# A minibinder against a Brassica TPR domain protein

The target is the At2g35280-like TPR domain-containing protein from Brassica.

Target sequence, possibly a single domain of the protein: MVERPNISYGYGRMMESLLASNNLDAHYVKGMCEYFDLGNPVLGLYHLRIASKGAHKEAKYLYGVLLMATGMISKGKKILSKLTEDIGLESVETSWDNVQASLSHLTVEMKEVYVDSLISMEPELNCHPPGVNTVCYKCYHAYLMTEFFEMALGLNPAPAAA

Starting minibinder sequence: SLDRFERENSNPDEVTPEQLIERVREVIEIARTIRDERKAAKFEAKLRELLAILRRDPTDEERREVFIILVALARIIKRKAAVSAAEAAADAAA

Structure prediction before any mutation:
């Protein structure tokens, strides 16, 4: 499913009411916009964390990936592992598709801290012999993080939105 | 870690546009070995955007941005090329 942040921005008063009532979708959207569009990563992560703790699937995915991308690799892995245990790999892939759709109208740029994290995960990326063409349980975190980095590089745009 | 940056003596301020152009060309050749032709084409297109910037007398800021992007691309592309090579070897053995 595609979620359009611009529509959410257009309902500022409604957004404030939904946040006051702890609506998890509102926290997810607020978190994304603050992090990627408004230049407030601390506030963005705060809202994403709230939605993630409330078991919002897309928020938990994005929060876990951002933690890994910004150097908190162990914490991000724990969150993504828990998500995968709770909903299964197929549903995690759906959550990524939904996150991509939600981010399609925001500017997601490659950051130097992401490169540092990518480099630091090199041993993790070699967890099994070459020739395995399926994502294994031990290395799927590196796969998930690489998908996010490819989007930040402009290589994996969300499916076309009308 | 920063081991690769230190091992390559990779200070963005010390890398010339010409050195970056040479590195981009090397990474393009690696990208072409990726079995997924659509993804290989997207990687090459992005790398050629970097070449265009480097050939237009980039500012120091542009050069540093290209360096950061190129390091990320090279890492991702090399891994995908290694996966492609492994898949090809597995297919040949079957």
């Amino acid at each position: 499913m595609v979620e359009r942040p611009n529509i959410s921005y257009g309902y500022g008063r409604m957004m404030e009411s939904l946040l006051a009532s702890n609506n998890l979708d509102a926290h997810y959207v607020k978190g994304m916009c603050e992090y990627f569009d408004l230049g407030n990563p601390v506030l963005g992560l705060y809202h994403l964390r709230i939605a993630s703790k409330g078991a919002h699937k897309e928020a938990k995915y994005l929060y876990g990936v951002l933690l890994m991308a910004t150097g908190m690799i162990s914490k991000g892995k724990k969150i993504l592992s828990k998500l995968t245990e709770d909903i299964g790999l197929e549903s995690v892939e759906t959550s990524w598709d939904n996150v991509q759709a939600s981010l399609s109208h925001l500017t997601v740029e490659m950051k130097e801290v992401y490169v540092d994290s990518l480099i630091s995960m090199e041993p993790e990326l070699n967890c099994h012999p070459p020739g395995v063409n399926t994502v294994c349980y031990k290395c799927y975190h590196a796969y998930l993080m690489t998908e996010f980095f490819e989007m930040a590089l402009g290589l994996n745009p969300a499916p076309a939105a009308a | 870690s920063l081991d690769r940056f230190e091992r390559e003596n990779s200070n963005p301020d010390e890398v010339t546009p010409e050195q970056l152009i040479e590195r981009v060309r090397e990474v393009i050749e690696i990208a072409r070995t990726i079995r997924d032709e659509r993804k290989a084409a997207k990687f090459e297109a992005k790398l050629r955007e970097l070449l265009a910037i480097l050939r237009r007398d980039p500012t120091d800021e542009e050069r540093r941005e290209v360096f950061i992007i190129l390091v990320a691309l090279a890492r991702i592309i090399k891994r995908k090329a290694a996966v492609s090579a492994a898949e090809a070897a597995a297919d040949a053995a079957a």

All structures and binding outcomes described here are computational predictions, and none has been measured.

## Helix 4, helix 3 and the binder's amino terminus

The first candidate carries Phe67Arg in binder helix 4, where the phenylalanine has no lasting contact with the target. Predicted affinity is essentially unchanged, and the starting design remains the current lead. The arginine finds no stable partner either, which probably explains why exchanging an aromatic ring for a charge matters so little.

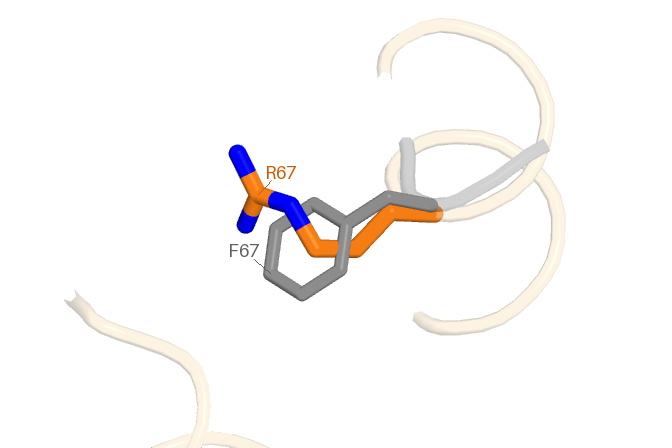
Binder substitution Phe67Arg, with the old side chain gray and the new one orange; target residues, blue in close-ups, are too distant to be drawn here. Each close-up shows one of several predicted models, with close polar atoms joined by dashes; the discussion ignores those that don't recur across predictions.

Ser1Gln and Lys46Asp come together. Binder Ser1 lies in a loop and does not engage the target, while Lys46 in helix 3 donates a hydrogen bond to the backbone of target Leu153. The candidate is predicted to bind far more weakly, and no reliable bound arrangement emerges. A short, negative aspartate cannot replace lysine as a donor, a plausible cause, although the two substitutions are not separated.

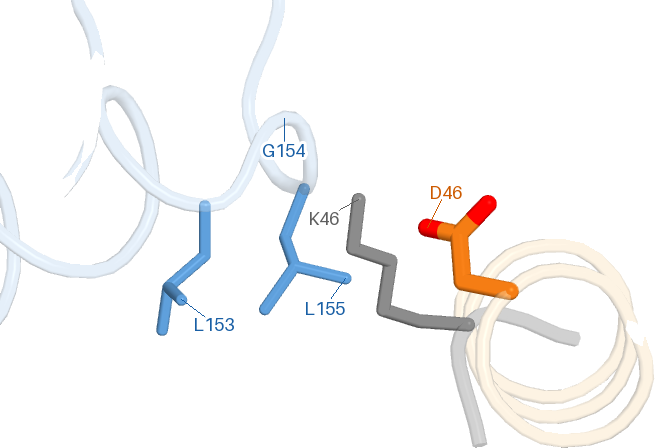
Lys46Asp, overlaid on the earlier design's pose, beside target Leu153, Gly154 and Leu155.

Leu2Ile and Phe5Met alter binder helix 1 at positions without persistent target contacts. Binding is expected to stay about the same, so neither is kept. The new side chains also leave the target alone. A salt bridge appears elsewhere, between binder Arg64 and target Glu112, but brings no evident advantage.

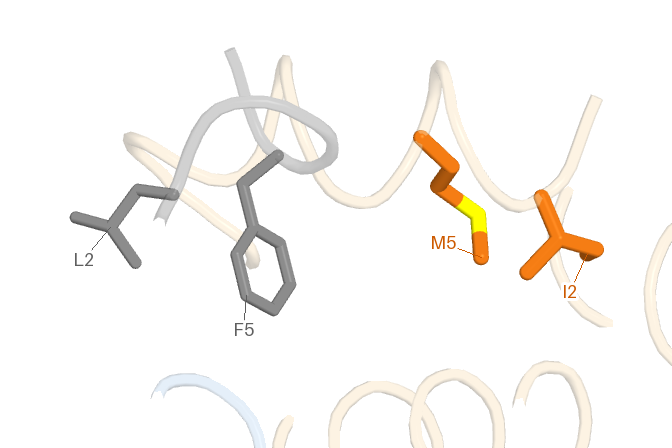
Leu2Ile and Phe5Met, with the old binder overlaid on the new pose and no target residue near enough to draw.

## Around target Glu150, Leu153 and Leu155

Lys42Ala and Phe43Asp change neighbours in binder helix 3. Lys42 only grazes target Leu155 and Pro157, whereas Phe43 rests against Leu155. The pair is expected to reduce affinity sharply, and the binder can no longer be placed with confidence. Putting a carboxylate where a ring covered a leucine probably destroys a hydrophobic contact, though the loss of Lys42 may contribute.

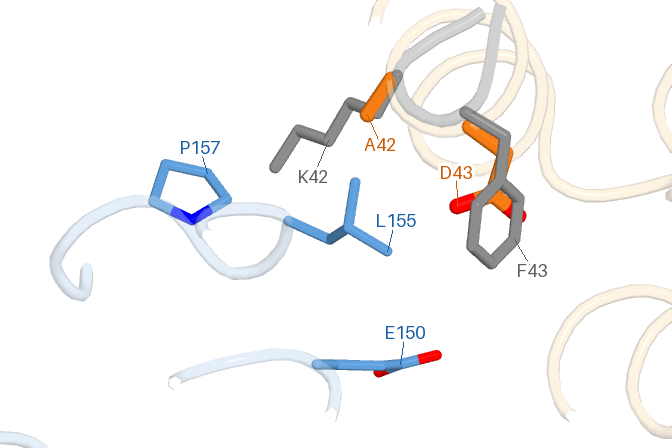
Lys42Ala and Phe43Asp near target Glu150, Leu155 and Pro157.

Phe43Trp enlarges the same binder ring beside target Leu155, while Lys80Glu reverses the charge of a helix 4 residue that forms a salt bridge with target Glu150. This candidate is expected to be a much weaker binder, with no dependable model of its interface. The indole may be too bulky, the new glutamate may repel target Glu150, or both.

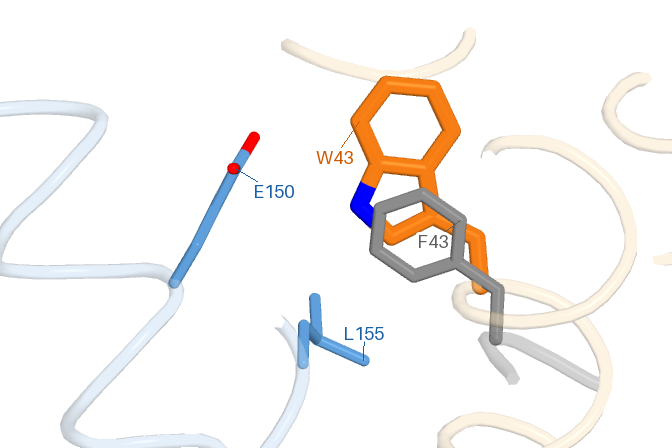
Phe43Trp with target Glu150 and Leu155.

The next candidate combines Phe5Met, outside the interface, with Ile76Arg in helix 4, where the isoleucine lies against target Thr146 and Glu150. Far weaker binding is predicted, and the binding geometry becomes uncertain. Since Phe5Met was tolerated alongside Leu2Ile, suspicion falls on binder Arg76. Despite the acidic target residue nearby, a long, charged side chain may not fit a site occupied by a compact hydrocarbon.

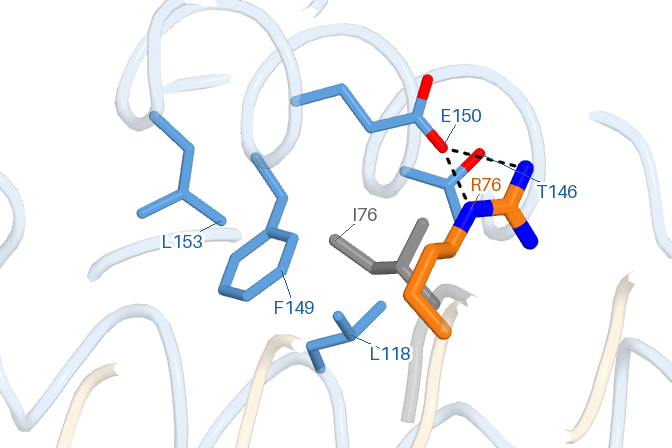
Ile76Arg among target Leu118, Thr146, Phe149, Glu150 and Leu153.

Ser1Thr changes the binder's unengaged first residue, and Lys46Gly removes the side chain that reaches the backbone of target Leu153. Together they are expected to reduce affinity greatly. No convincing complex is obtained. Glycine gives up the hydrogen bond and tends to destabilize helices, making it the likelier cause, though it is not tested alone.

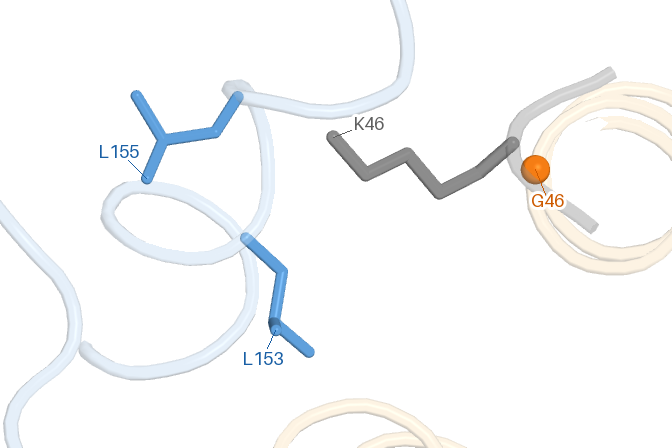
Lys46Gly beside target Leu153 and Leu155.

Leu73Met replaces a helix 4 leucine that sits against target Leu153. The candidate is predicted to bind about as tightly as the current lead and is not adopted. Methionine keeps that contact and also reaches target Leu155. Its flexible, nonpolar chain appears to suit the space, but touching more of the target need not improve a design.

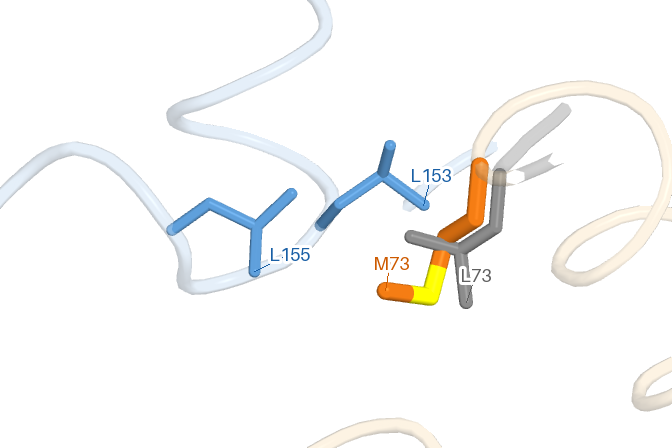
Leu73Met with target Leu153 and Leu155.

Lys46Leu, on its own, exchanges the binder's hydrogen bond donor to target Leu153 for a hydrophobic side chain. The result is expected to be a far weaker binder, and its position on the target is unresolved. Leucine is comfortable in helices and the nearby target side chains are nonpolar, so the likely loss is lysine's amino group and its reach to the backbone carbonyl.

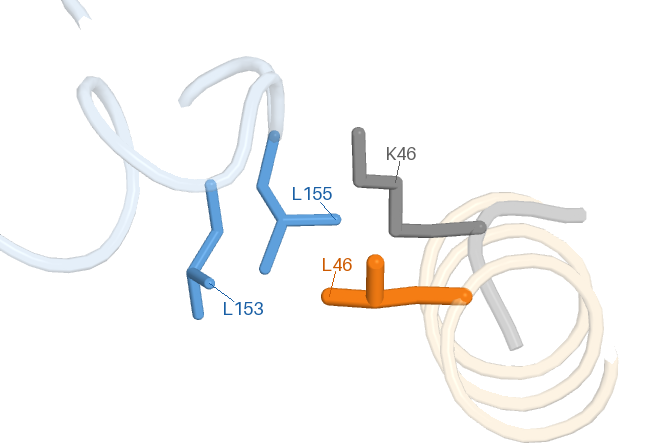
Lys46Leu next to target Leu153 and Leu155.

Leu73Tyr puts a phenol ring in place of the binder leucine that contacts target Leu153. It is predicted to bind much more weakly, without a trustworthy bound structure. Given the tolerance for methionine, this site seems to accept a pliable aliphatic chain but not a broad, rigid ring with a polar tip.

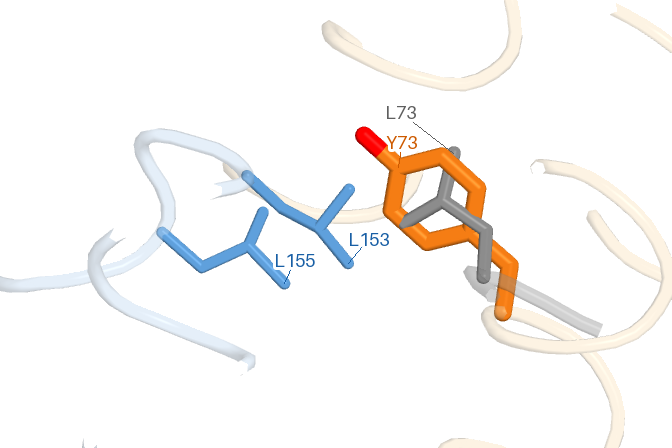
Leu73Tyr alongside target Leu153 and Leu155.

## Binder position 76 and the surrounding helices

Ile76Leu moves a branch point in the helix 4 side chain that lies against target Thr146 and Glu150. The substitution is expected to enhance affinity, and this candidate becomes the current lead. Leu76 settles against target Leu118 and Phe149 instead, and binder Arg79 gains a contact with target Pro123. The two isomers have the same size, so shape is the probable explanation: branching farther from the backbone may let leucine reach a more hydrophobic patch.

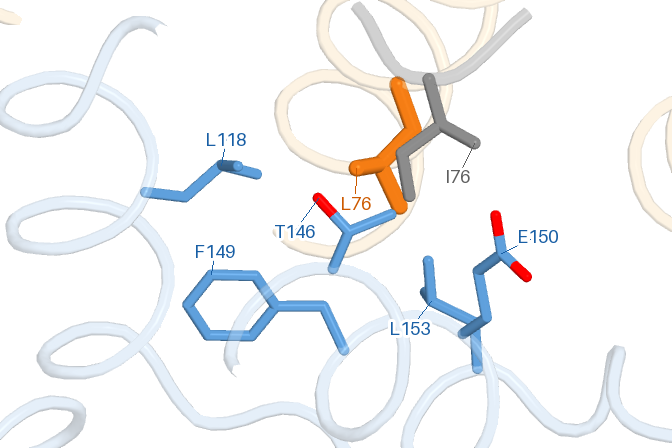
Ile76Leu surrounded by target Leu118, Thr146, Phe149, Glu150 and Leu153.

On this lead, Phe43Ile removes the binder ring beside target Leu155, and Leu76Phe introduces one where leucine meets target Leu118 and Phe149. Predicted binding is far weaker, with no well-defined complex. Phenylalanine may overfill its site, or isoleucine may cover target Leu155 poorly; the pairing leaves the question open.

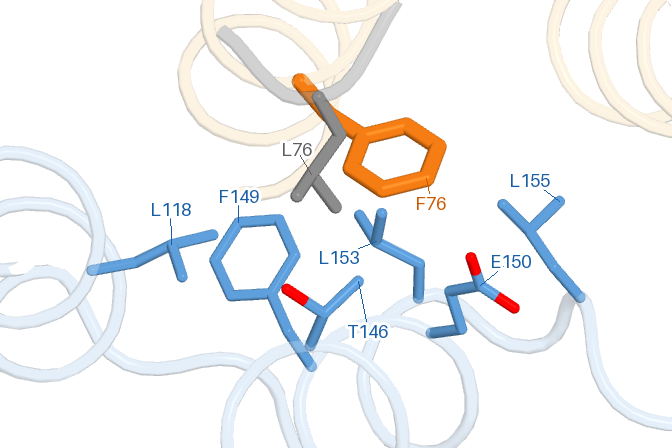
Leu76Phe among target Leu118, Thr146, Phe149, Glu150, Leu153 and Leu155.

Leu73Asp and Glu87Tyr both fall in binder helix 4, where Leu73 contacts target Leu153 and Glu87 just brushes target Pro130. A large reduction in affinity is expected, and the new contacts cannot be assigned reliably. The cost of stripping water from an aspartate beside a leucine is a reasonable explanation, but an effect of the tyrosine cannot be excluded.

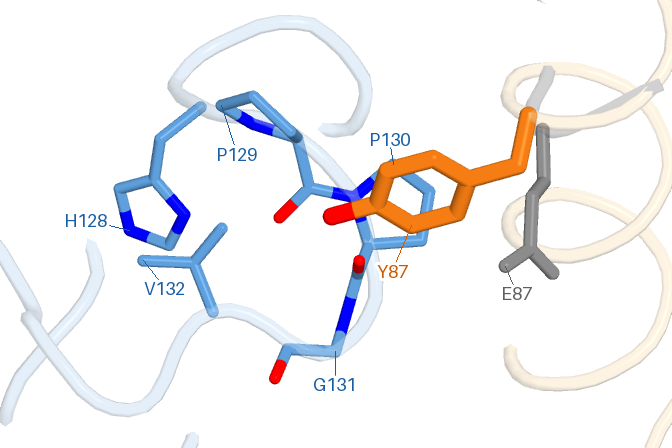
Glu87Tyr, overlaid on the earlier design's pose, near target His128, Pro129, Pro130, Gly131 and Val132.

Lys46His replaces a binder lysine that, in the current lead, both hydrogen bonds to the backbone of target Leu153 and lies along target Leu155. This candidate is predicted to bind far more weakly and has no settled placement. Histidine can donate a hydrogen bond, but it is shorter and mostly neutral, suggesting that length or positive charge matters as well.

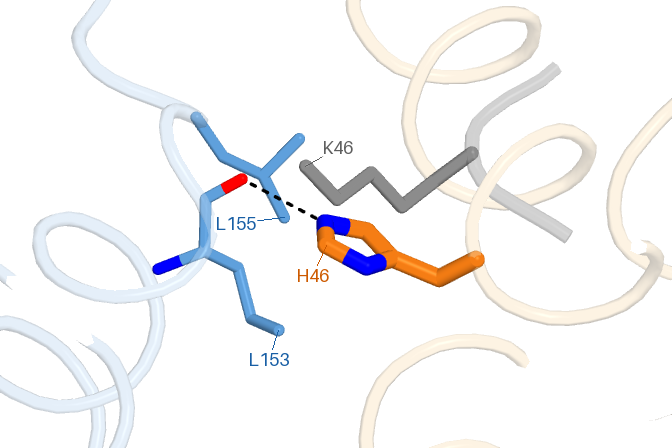
Lys46His with target Leu153 and Leu155.

## Along helix 4, from target Met110 to Thr146

Phe67Arg returns, now with Ile69Asn. Binder Phe67 has no regular target partner, and Ile69 makes only glancing contact with target Leu153. The candidate is expected to be a stronger binder, and both substitutions join Ile76Leu in the current lead. Asn69 fits against target Leu153, Arg67 lightly touches target Glu112, and binder Ile68 gains contact with target Met110. Phe67Arg alone made little difference in the starting design, which points toward Asn69, but the background has changed and the two may cooperate. A small shift in how the helix sits could account for the gain.

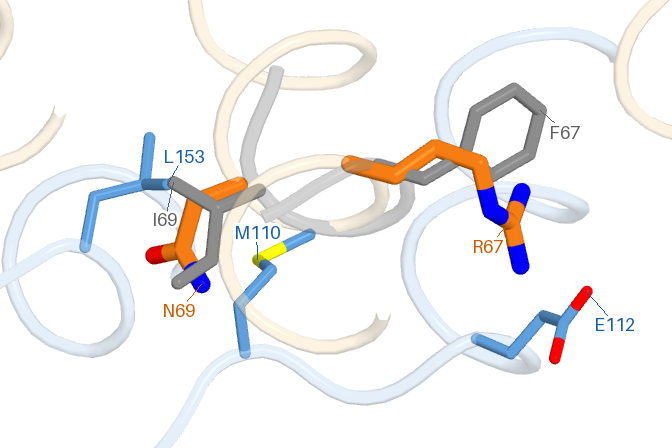
Phe67Arg and Ile69Asn near target Met110, Glu112 and Leu153.

Leu76Glu introduces an acid at a binder position whose leucine now rests mainly on target Leu118. It is expected to reduce affinity severely, so leucine stays. The glutamate lies against target Phe149 and Leu153, close to the like charge of target Glu150. Elsewhere, binder Arg79 forms a salt bridge with that same Glu150, and binder Ala72 and Ala86 meet target Phe149 and Pro130, respectively. Meanwhile binder Asn69, Val71 and Arg79 lose their respective contacts with target Leu153, Val115 and Pro123. Repulsion and a charge in nonpolar surroundings probably outweigh what the rearranged interface gains.

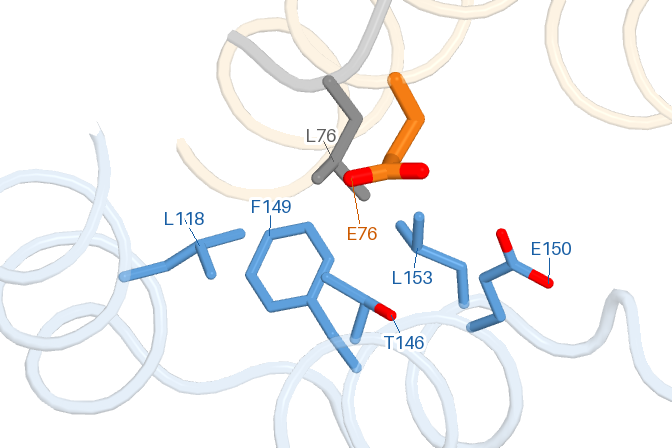
Leu76Glu with target Leu118, Thr146, Phe149, Glu150 and Leu153.

Ile68Asp changes the binder residue nestled against target Met110 and Glu112. Much weaker binding is predicted, and no credible bound orientation is found. Aspartate likely imposes a double cost, withdrawing nonpolar surface from the methionine while bringing negative charge toward the glutamate.

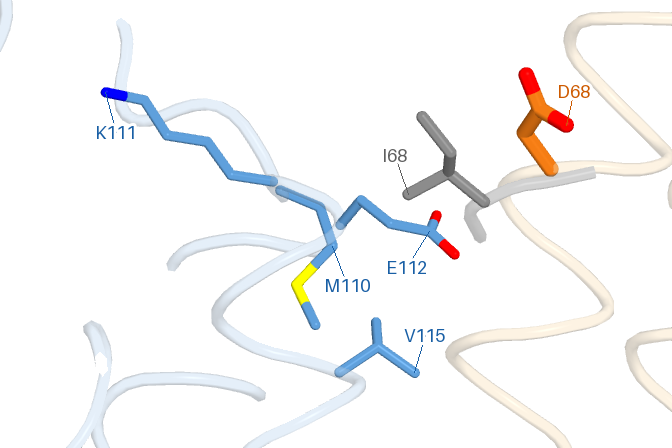
Ile68Asp beside target Met110, Lys111, Glu112 and Val115.

Lys80Phe replaces a binder lysine that began in a salt bridge with target Glu150 but, in the current lead, only skims that residue and target Thr146. The candidate is predicted to bind more tightly and becomes the current lead. The new ring lies against target Thr146. An exposed, loosely engaged charge probably contributes little, whereas phenylalanine can cover the nonpolar part of the threonine.

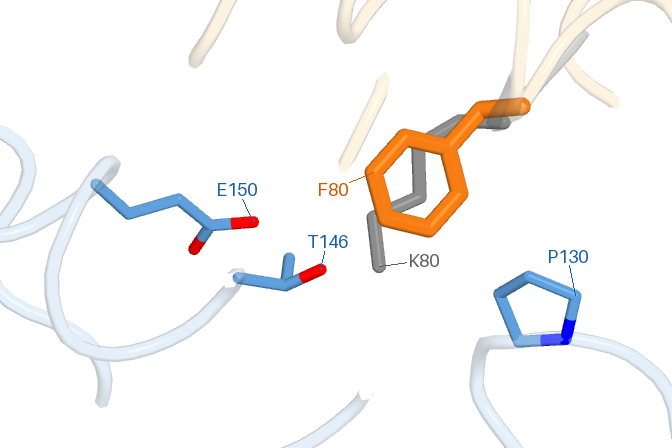
Lys80Phe near target Pro130, Thr146 and Glu150.

## The interface as a whole

The best design overall carries Phe67Arg, Ile69Asn, Ile76Leu and Lys80Phe. It is predicted to bind far more tightly than the starting design, and its interface is modelled with confidence.

Final sequence: SLDRFERENSNPDEVTPEQLIERVREVIEIARTIRDERKAAKFEAKLRELLAILRRDPTDEERREVRINLVALARLIKRFAAVSAAEAAADAAA

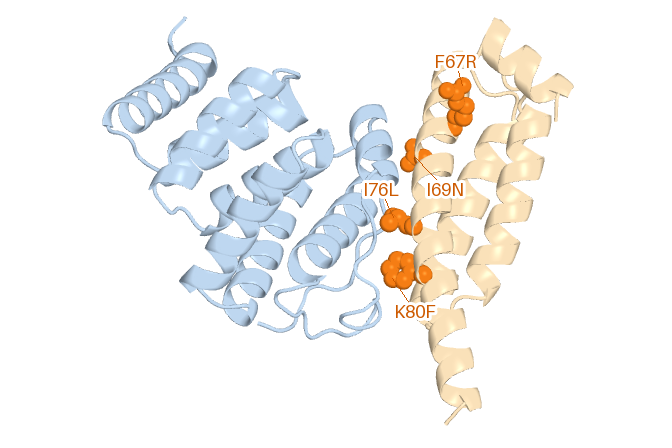
The whole final complex, with the target pale blue, the binder pale orange and the side chains that differ from the start shown as orange spheres.

The predictions favor a largely nonpolar face on binder helix 4. Ile68 meets target Met110 and Glu112, Val71 covers target Val115 and Ile119, and Ala72 fits against target Met110 and Leu153. Binder position 73, also on Leu153, accepts leucine or methionine. Leucine is the preferred residue tried at binder position 76, against target Leu118, and phenylalanine at position 80, against target Thr146. Polar side chains pack too: binder Asn69, introduced with Arg67, meets target Leu153, and binder Arg79 meets target Pro123. Binder Arg75 lies across target Leu118 and Ile119 and hydrogen bonds to the target backbone at Ile119 and Met121.

On binder helix 3, the predictions favor keeping Lys46, whose long chain passes target Leu155 to reach the backbone of Leu153. They also support Phe43 against target Leu155, although it is only ever replaced alongside another substitution. Binder Lys39 supplies a salt bridge to target Glu150; like Val71, Ala72, Arg75 and Arg79, it is never varied, so its role is inferred from the modelled structure.

The predictions disfavor acids at binder positions 68 and 76, tyrosine at 73, and every tested replacement of Lys46. Paired substitutions cast less certain doubt on acids at 43, 73 and 80, and on arginine or phenylalanine at 76. Overall, they favor nonpolar side chains matched closely in shape to the target, bordered by long basic residues that can reach its backbone and acidic groups.